# A minibinder for a Mycobacteriales pentapeptide repeat protein

The starting design is a 66-residue minibinder that lays two helices against a pentapeptide repeat-containing protein from Mycobacteriales.

Target sequence, possibly a single domain: MVFTECDFSGVDFSESEHIGSAFRNCTFRRTSLWHSTFRHCTFLGSSFTECRMRPITLVEVDFTLAALGGADLRKVDLTGCRFREANLVNADLREAVLAGADLSGARITQARLEGSDLRGARVDASLWTTAQLRGAKVDVSQALAFAAAHALDISGV

Starting design: SNDEVEELAQQFMDLVQEAPEKGPSPETRREIQKLIQSLKKLKKSGSEEDIENFRKSLEKLVKKVQ

Modelled complex:
């Protein structure tokens, strides 16, 4: 199914299952998404405001250019999801699993990532200086990128 | 083990985040830079010797800056 510029405000998607659907430039305001499943779906350019999103099952979901500012995504499994150029400003991602997720170009100012799992995630250098990261799980390459972003690594030594 | 390496990477990141708002002292900055070189060596080798060396150096610095 392909939905373009649809308004789903106040809609109850709870417990629904979606496979291969596209929700392009759609509006999700006060939409219930809890206990829903989205597999191989896209929310390209869609906005989410005051949505109930936990718990949710997301498998290979594309949130490219999505507006998720202030979203409550605590403890959600976002493994391998794409957030390219998404707005995650003030999003609550504490203890979320973002392993292998693509956050390239995402706006993450004031995002809460404490205790999250970022191992293998693709991120911009700005994440290391602008997000709240205490207790986040990282791989060695990311720890080195973090040090470089804070001007602690002297090149050429 | 890979789990130990990633736990150490997390601890290193937490150490750097606890630096004073004005940044670490010059001495502490140099110690962090030595840790970064040890971490690069560990990344390349993956050896238990390099894991242990990094762990000992990290733990020593964590205790010193408390």
């Amino acid at each position: 199914m392909v939905f373009t510029e649809c308004d789903f405000s106040g809609v109850d998607f709870s417990e629904s299952e979606h496979i291969g659907s596209a929700f392009r430039n759609c509006t999700f305001r006060r939409t219930s998404l809890w206990h829903s499943t989205f597999r191989h779906c896209t929310f390209l350019g869609s906005s989410f405001t005051e949505c109930r999103m936990r718990p949710i099952t997301l498998v290979e979901v594309d949130f490219t250019l999505a507006a998720l500012g202030g979203a409550d995504l605590r403890k959600v499994d976002l493994t391998g999801c794409r957030f390219r150029e998404a707005n995650l400003v003030n999003a609550d991602l504490r203890e979320a699993v973002l392993a292998g997720a693509d956050l390239s170009g995402a706006r993450i100012t004031q995002a809460r990532l404490e205790g999250s799992d970022l191992r293998g995630a693709r991120v911009d250098a700005s994440l290391w200086t602008t997000a709240q990261l205490r207790g986040a799980k990282v791989d060695v390459s990311q720890a080195l990128a973090f040090a470089a972003a804070h001007a602690l690594d002297i090149s050429g030594v | 083990s890979n789990d130990e390496v990633e736990e150490l990477a997390q601890q290193f990141m937490d150490l750097v985040q606890e630096a004073p708002e004005k940044g670490p002292s010059p001495e502490t900055r140099r110690e962090i830079q030595k840790l970064i070189q040890s971490l690069k060596k560990l990344k390349k080798s993956g050896s238990e010797e390099d894991i242990e060396n990094f762990r000992k150096s990290l733990e020593k610095l964590v205790k010193k800056v408390q």

On the binder's first helix, Phe12, Met13, Val16 and Gln17 cover a nonpolar target patch that includes Leu133, Val138, Phe146 and Ala147. On the second, Ile32 and Ile36 meet the target's Leu152, while Leu39 meets its Val140 and Leu144. Throughout, residues numbered above 100 are the target's, and the rest are the binder's.

All structures and binding effects here are computed, not measured. Each trial alters the template, meaning the best design so far.

## The polar rim and the central patch

Are glutamate 18 to aspartate and lysine 43 to methionine likely to harm binding? Yes, the pair is predicted to be harmful. Asp18 keeps the salt bridge to Arg134, but Met43 trades a hydrogen bond with Ser141 for contact with Leu144, and Lys40 loses its salt bridge to Asp153. The polar losses may outweigh the added packing.

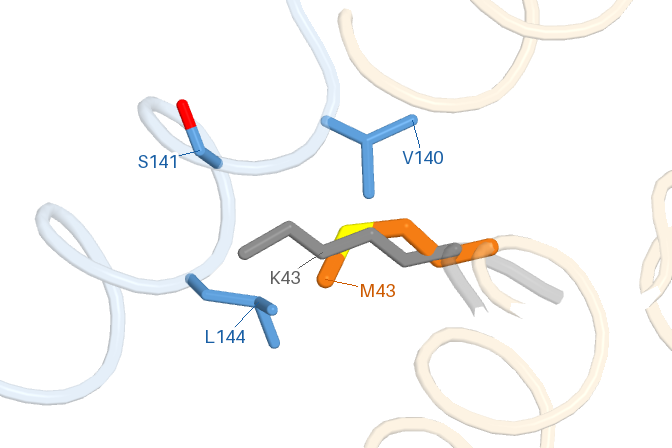
Lysine 43 to methionine beside Val140, Ser141 and Leu144, with the old side chain gray, the new one orange and target residues blue. Here and below, any dashes link polar atoms that lie close in one sampled model; the description keeps to bonds found in a majority of the models.

Would you keep or drop arginine 29 to tryptophan with isoleucine 36 to leucine? Drop it; predicted binding suffers greatly. Both new side chains touch Leu152, but Arg29's hydrogen bond to the Ala151 backbone disappears and Ile32 loses Leu152, suggesting a disturbed fit along this target loop.

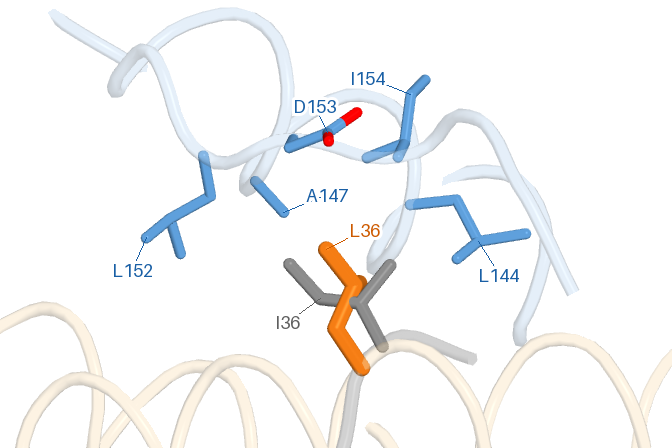
Isoleucine 36 to leucine near Ala147, Leu152 and Ile154.

Does phenylalanine 12 to leucine with glutamine 17 to histidine make a worse binder than the template? Yes, it is predicted to be far worse. Phe12 originally rests on Ala147, and Gln17 on Leu133 and Phe146. The variant cannot be placed reliably, so contacts cannot show which substitution is responsible.

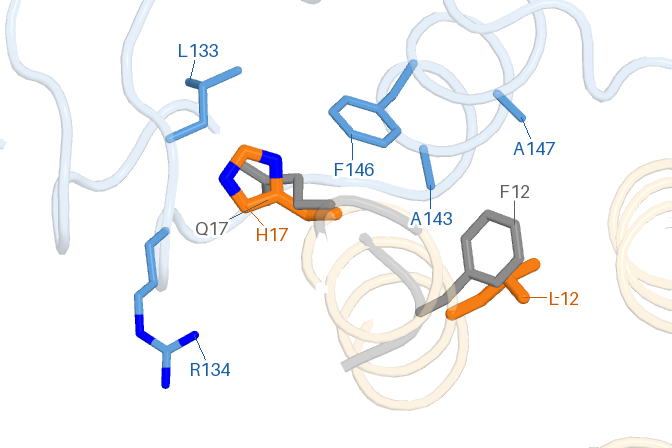
Glutamine 17 to histidine and phenylalanine 12 to leucine near Leu133, Phe146 and Ala147.

Is methionine 13 to phenylalanine likely to hurt? No, it is predicted to help, and this becomes the template. The ring retains Val138 and Phe146 and reaches Ala143, though Trp128 and Leu133 drop out of contact in this model. A rigid aromatic group plausibly fills this nonpolar site better than flexible methionine.

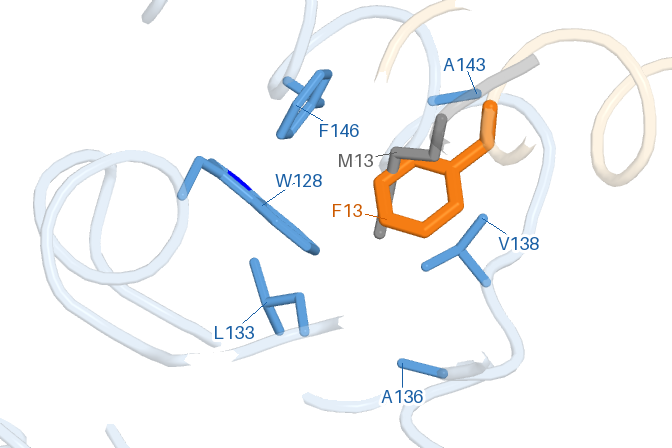
Methionine 13 to phenylalanine among Trp128, Val138, Ala143 and Phe146.

Would you keep phenylalanine 13 to tryptophan with glutamine 33 to threonine? Drop it; modelled binding falls sharply. Trp13 adds a hydrogen bond to the Ala136 backbone, but the binder shifts, Gln10 loses its own bond there, and Gln17 leaves Leu133. Tryptophan may be too bulky, although Thr33 also gives up contact with Ile154.

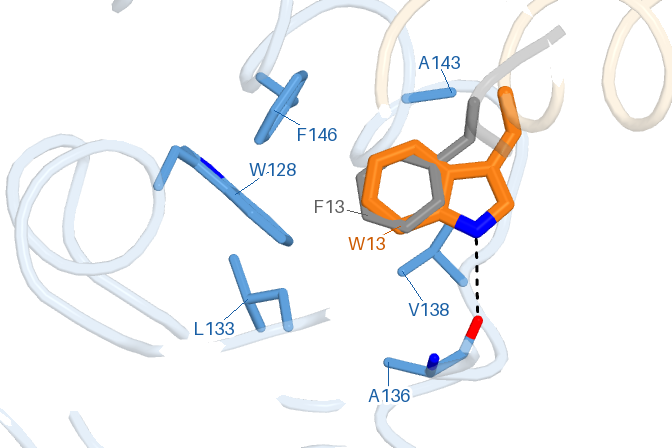
Phenylalanine 13 to tryptophan among Ala136, Val138, Ala143 and Phe146.

Is glutamine 17 to methionine with glutamate 18 to glutamine worse than the template? No, it is predicted to bind better, and both substitutions carry forward. Met17 lies against Leu133, Arg134 and Phe146. Its nonpolar packing may more than repay the loss of Gln17's hydrogen bond to the Leu133 backbone and Glu18's salt bridge to Arg134, but neither substitution is tested alone.

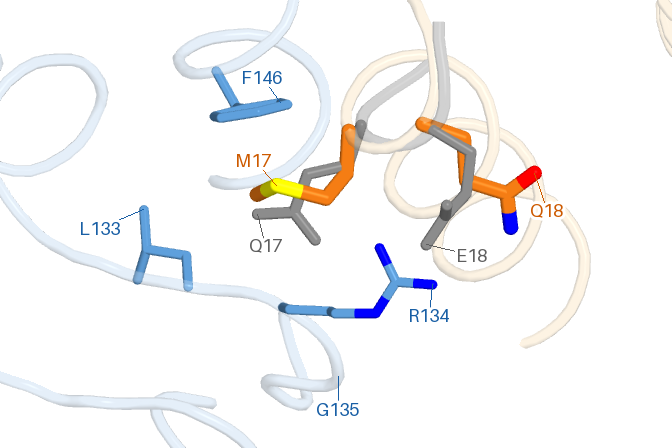
Glutamine 17 to methionine and glutamate 18 to glutamine near Leu133, Arg134 and Phe146.

Are methionine 17 to asparagine and leucine 39 to tryptophan likely to be harmful? Yes, weaker binding is expected. Asn17 hydrogen-bonds to the Leu133 backbone and Trp39 to Ser141, yet position 17 stops packing against Leu133 and Arg134, and Ile36, Lys40 and Lys43 lose packing too. The new bonds apparently fail to compensate.

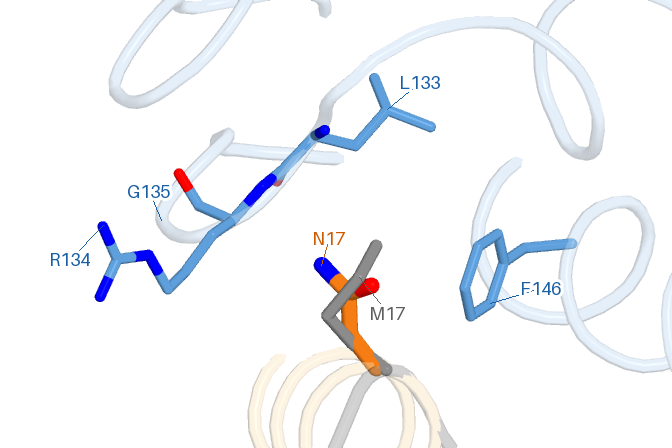
Methionine 17 to asparagine near Leu133, Arg134 and Phe146.

Would you keep or drop aspartate 3 to glutamate with methionine 17 to leucine? Either way; predicted binding hardly shifts, so the template stays. Position 3 has no lasting contact with the target, and Leu17 touches the same residues as Met17, suggesting that either nonpolar side chain serves.

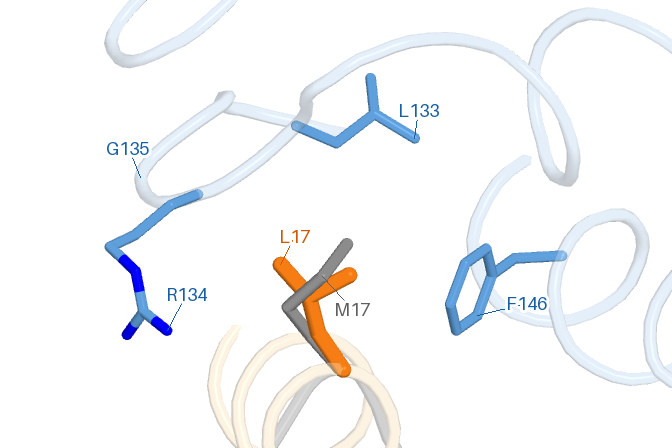
Methionine 17 to leucine near Leu133, Arg134 and Phe146.

Is glutamate 6 to glutamine with phenylalanine 13 to methionine worse than the template? Yes, computed binding is worse. Gln6 picks up Asp139, but Met13 misses Ala136 and Ala143, which Phe13 touches in this template along with Trp128, Val138 and Phe146. That fits the earlier preference for phenylalanine.

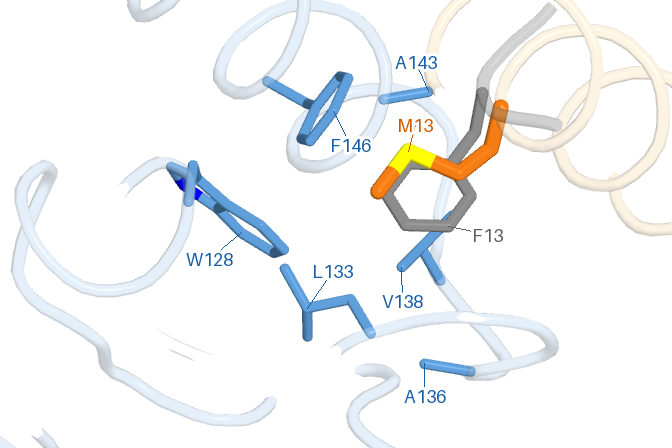
Phenylalanine 13 to methionine among Trp128, Ala136, Val138, Ala143 and Phe146.

Is phenylalanine 12 to aspartate likely to damage binding? Yes, severe harm is predicted, and no dependable bound arrangement emerges. Phe12 covers Ala147, so aspartate probably removes packing while pressing a charge against a nonpolar surface.

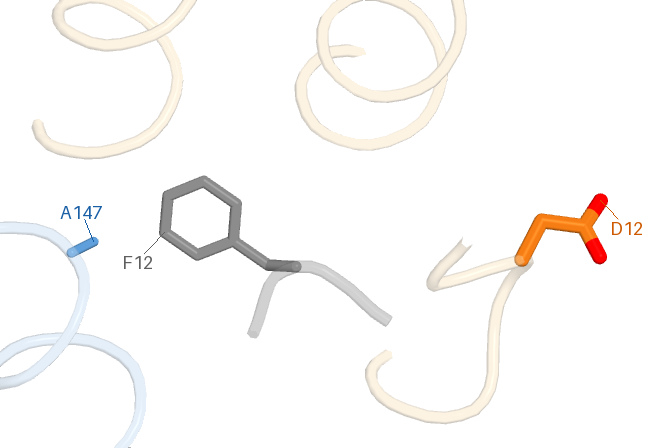
Phenylalanine 12 to aspartate beside Ala147, overlaid on the template's pose.

## Around the target's Val140 to Ser155 stretch

Would you keep or drop proline 20 to valine? Keep it; predicted binding improves, making this the template. Val20 reaches His150, where proline had no stable contact, and salt bridges form from Glu6 to Arg119 and from Glu21 to Arg134. Removing proline may also relax the helix.

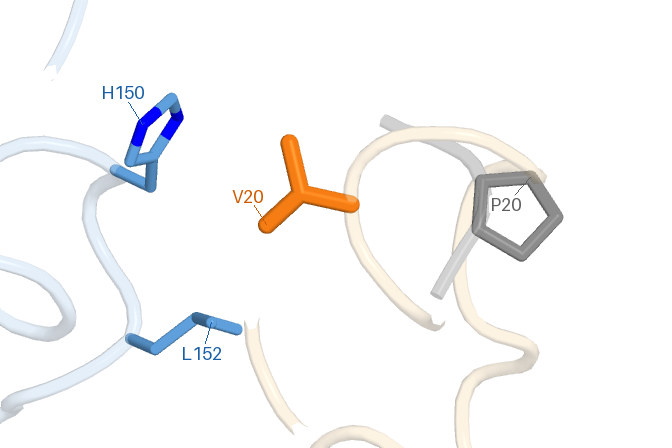
Proline 20 to valine near His150 and Leu152.

Is isoleucine 36 to phenylalanine with lysine 40 to threonine worse than the template? No, it is predicted to be equivalent, and is not adopted. Phe36 keeps Ala147 and exchanges Leu152 and Asp153 for Leu144, while Thr40 lacks lysine's polar links to Asp153 and Ser155. The larger ring may offset those losses.

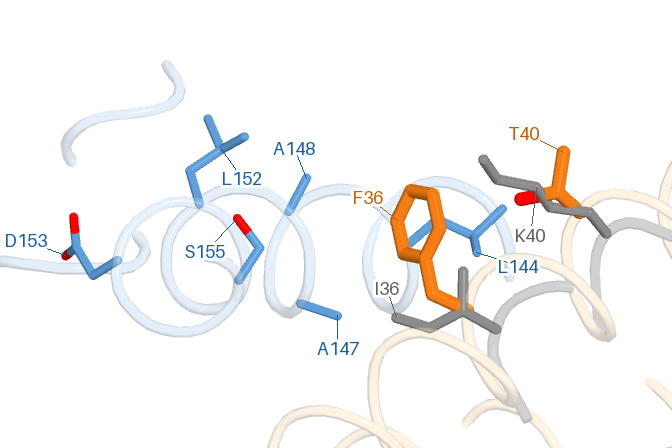
Isoleucine 36 to phenylalanine and lysine 40 to threonine near Leu144, Ala147 and Asp153.

Are proline 24 to aspartate and isoleucine 32 to asparagine likely to hurt? Yes, a large loss is expected. Asp24, in the binder's loop, only grazes His150 and Ile154, and Asn32 lets go of Leu152. Uncovering that leucine is a plausible cause, though the loop change may contribute.

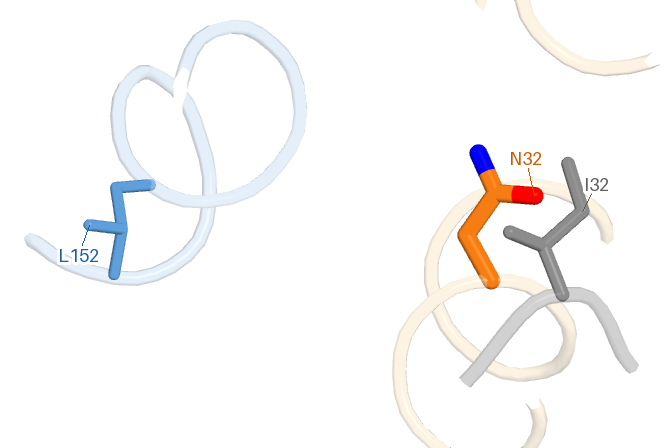
Isoleucine 32 to asparagine beside Leu152.

Would you keep leucine 39 to asparagine? Drop it; computed binding suffers badly. Leucine spans Val140 and Leu144, whereas polar asparagine merely brushes Leu144. Made alone, this substitution points to a need for nonpolar packing here.

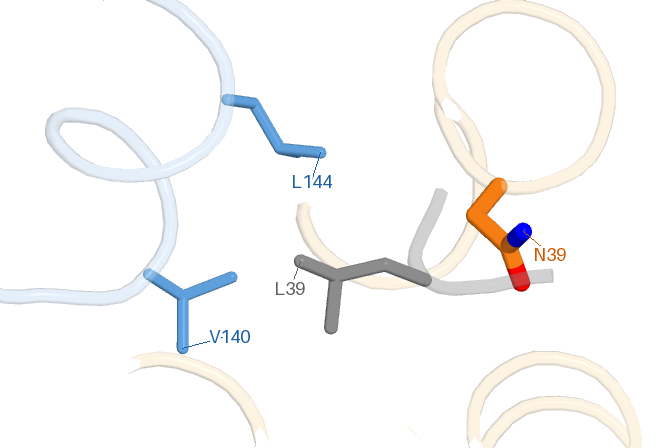
Leucine 39 to asparagine near Val140 and Leu144.

Is glutamine 10 to tyrosine with isoleucine 36 to valine worse than the template? No, modelled binding is about equal, and the template stands. Tyr10 replaces hydrogen bonds to the target's backbone with packing against Gly135 and Ala136. Val36 retains Asp153 but loses Ala147 and Leu152. The contacts leave this tolerance unexplained.

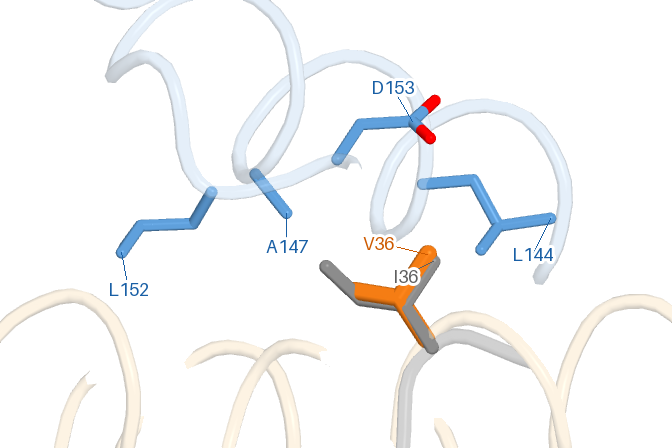
Isoleucine 36 to valine near Ala147, Leu152 and Asp153.

Is glutamine 33 to methionine likely to be harmful? No, it is predicted to be neutral, and the template is unchanged. The side chain moves from Ile154 to Ala151, while Arg29 loses its hydrogen bond there, perhaps a roughly even exchange.

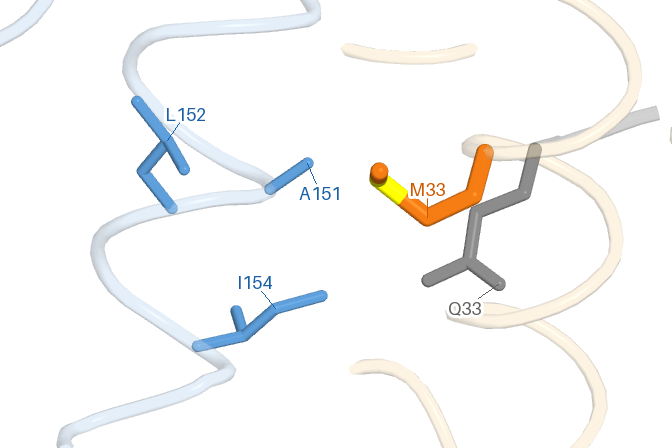
Glutamine 33 to methionine near Ala151, Leu152 and Ile154.

## The surface around Val138 and Phe146

Would you keep or drop phenylalanine 13 to arginine with isoleucine 36 to glutamine? Drop it; predicted binding is far poorer, and the variant finds no convincing placement. Burying a charge among Trp128, Val138 and Phe146 is probably costly, though Gln36 also brings polarity to a largely nonpolar site.

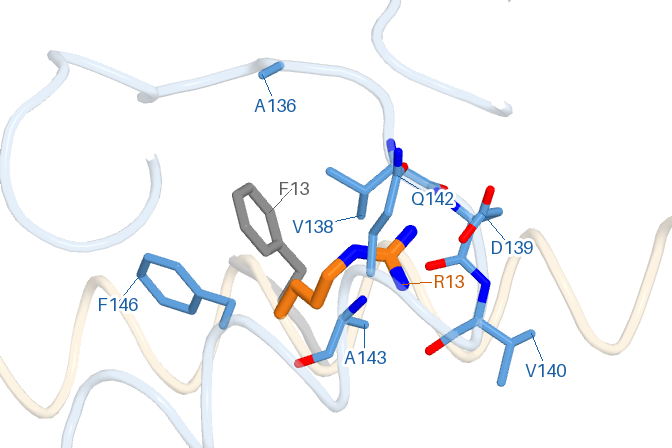
Phenylalanine 13 to arginine near Val138, Ala143 and Phe146, overlaid on the template's pose.

Is valine 16 to tyrosine with lysine 43 to leucine worse than the template? Yes, it is computed to be much worse. Tyr16 hydrogen-bonds to the backbone of Ala147 and Leu152, but Arg29 and Ile36 lose contacts along the neighboring target loop, suggesting crowding. Leu43 also forfeits the bond to Ser141.

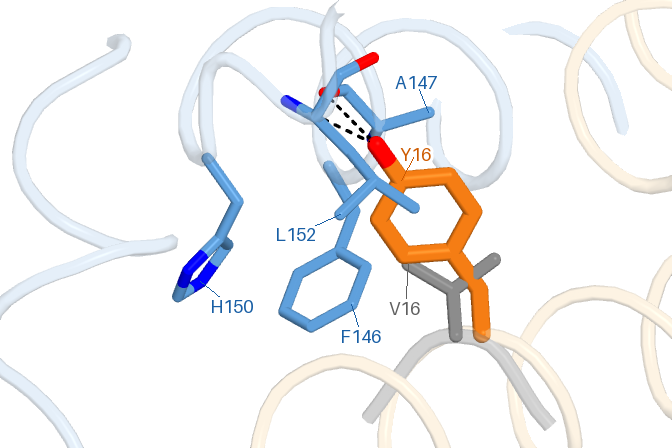
Valine 16 to tyrosine near Phe146, Ala147 and Leu152.

Is glutamine 10 to methionine likely to harm binding? No, the expected effect is neutral, and Gln10 stays. Packing against Lys137 and Val138 seems to make up for the lost hydrogen bonds to the backbone of Ala136 and Val138.

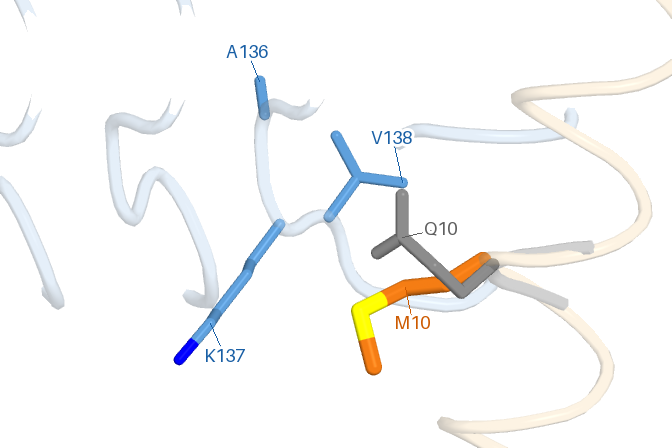
Glutamine 10 to methionine near Ala136, Lys137 and Val138.

## The whole interface

The best design combines methionine 13 to phenylalanine, glutamine 17 to methionine, glutamate 18 to glutamine and proline 20 to valine. It is predicted to bind far better than the start, with a confidently modelled interface.

Final design: SNDEVEELAQQFFDLVMQAVEKGPSPETRREIQKLIQSLKKLKKSGSEEDIENFRKSLEKLVKKVQ

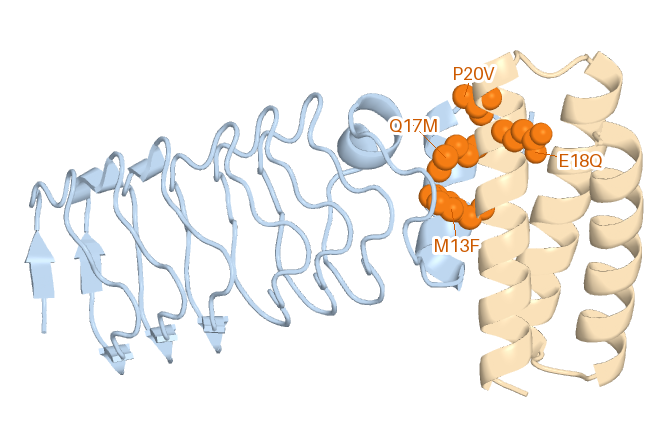
The final complex, with the target pale blue, the binder pale orange and the side chains that differ from the start as orange spheres.

The predictions favor a closely fitted nonpolar face. On the first helix, that means phenylalanine at 12 over Ala147, phenylalanine at 13 against Val138, Ala143 and Phe146, methionine or leucine at 17 beside Leu133, and valine at 20 against His150. On the second, they favor leucine at 39 across Val140 and Leu144. Paired substitutions suggest, less firmly, keeping Val16 compact, Ile32 on Leu152, and the hydrogen bonds of Arg29 and Lys43. Positions 10, 33, 36 and 40 accept some alternatives.

The predictions disfavor charged or small polar side chains at 12 and 39, and probably at 13, 17 and 32. Oversized rings at 13, 16 and 39 also look best avoided: variants carrying them gain hydrogen bonds but lose neighboring contacts.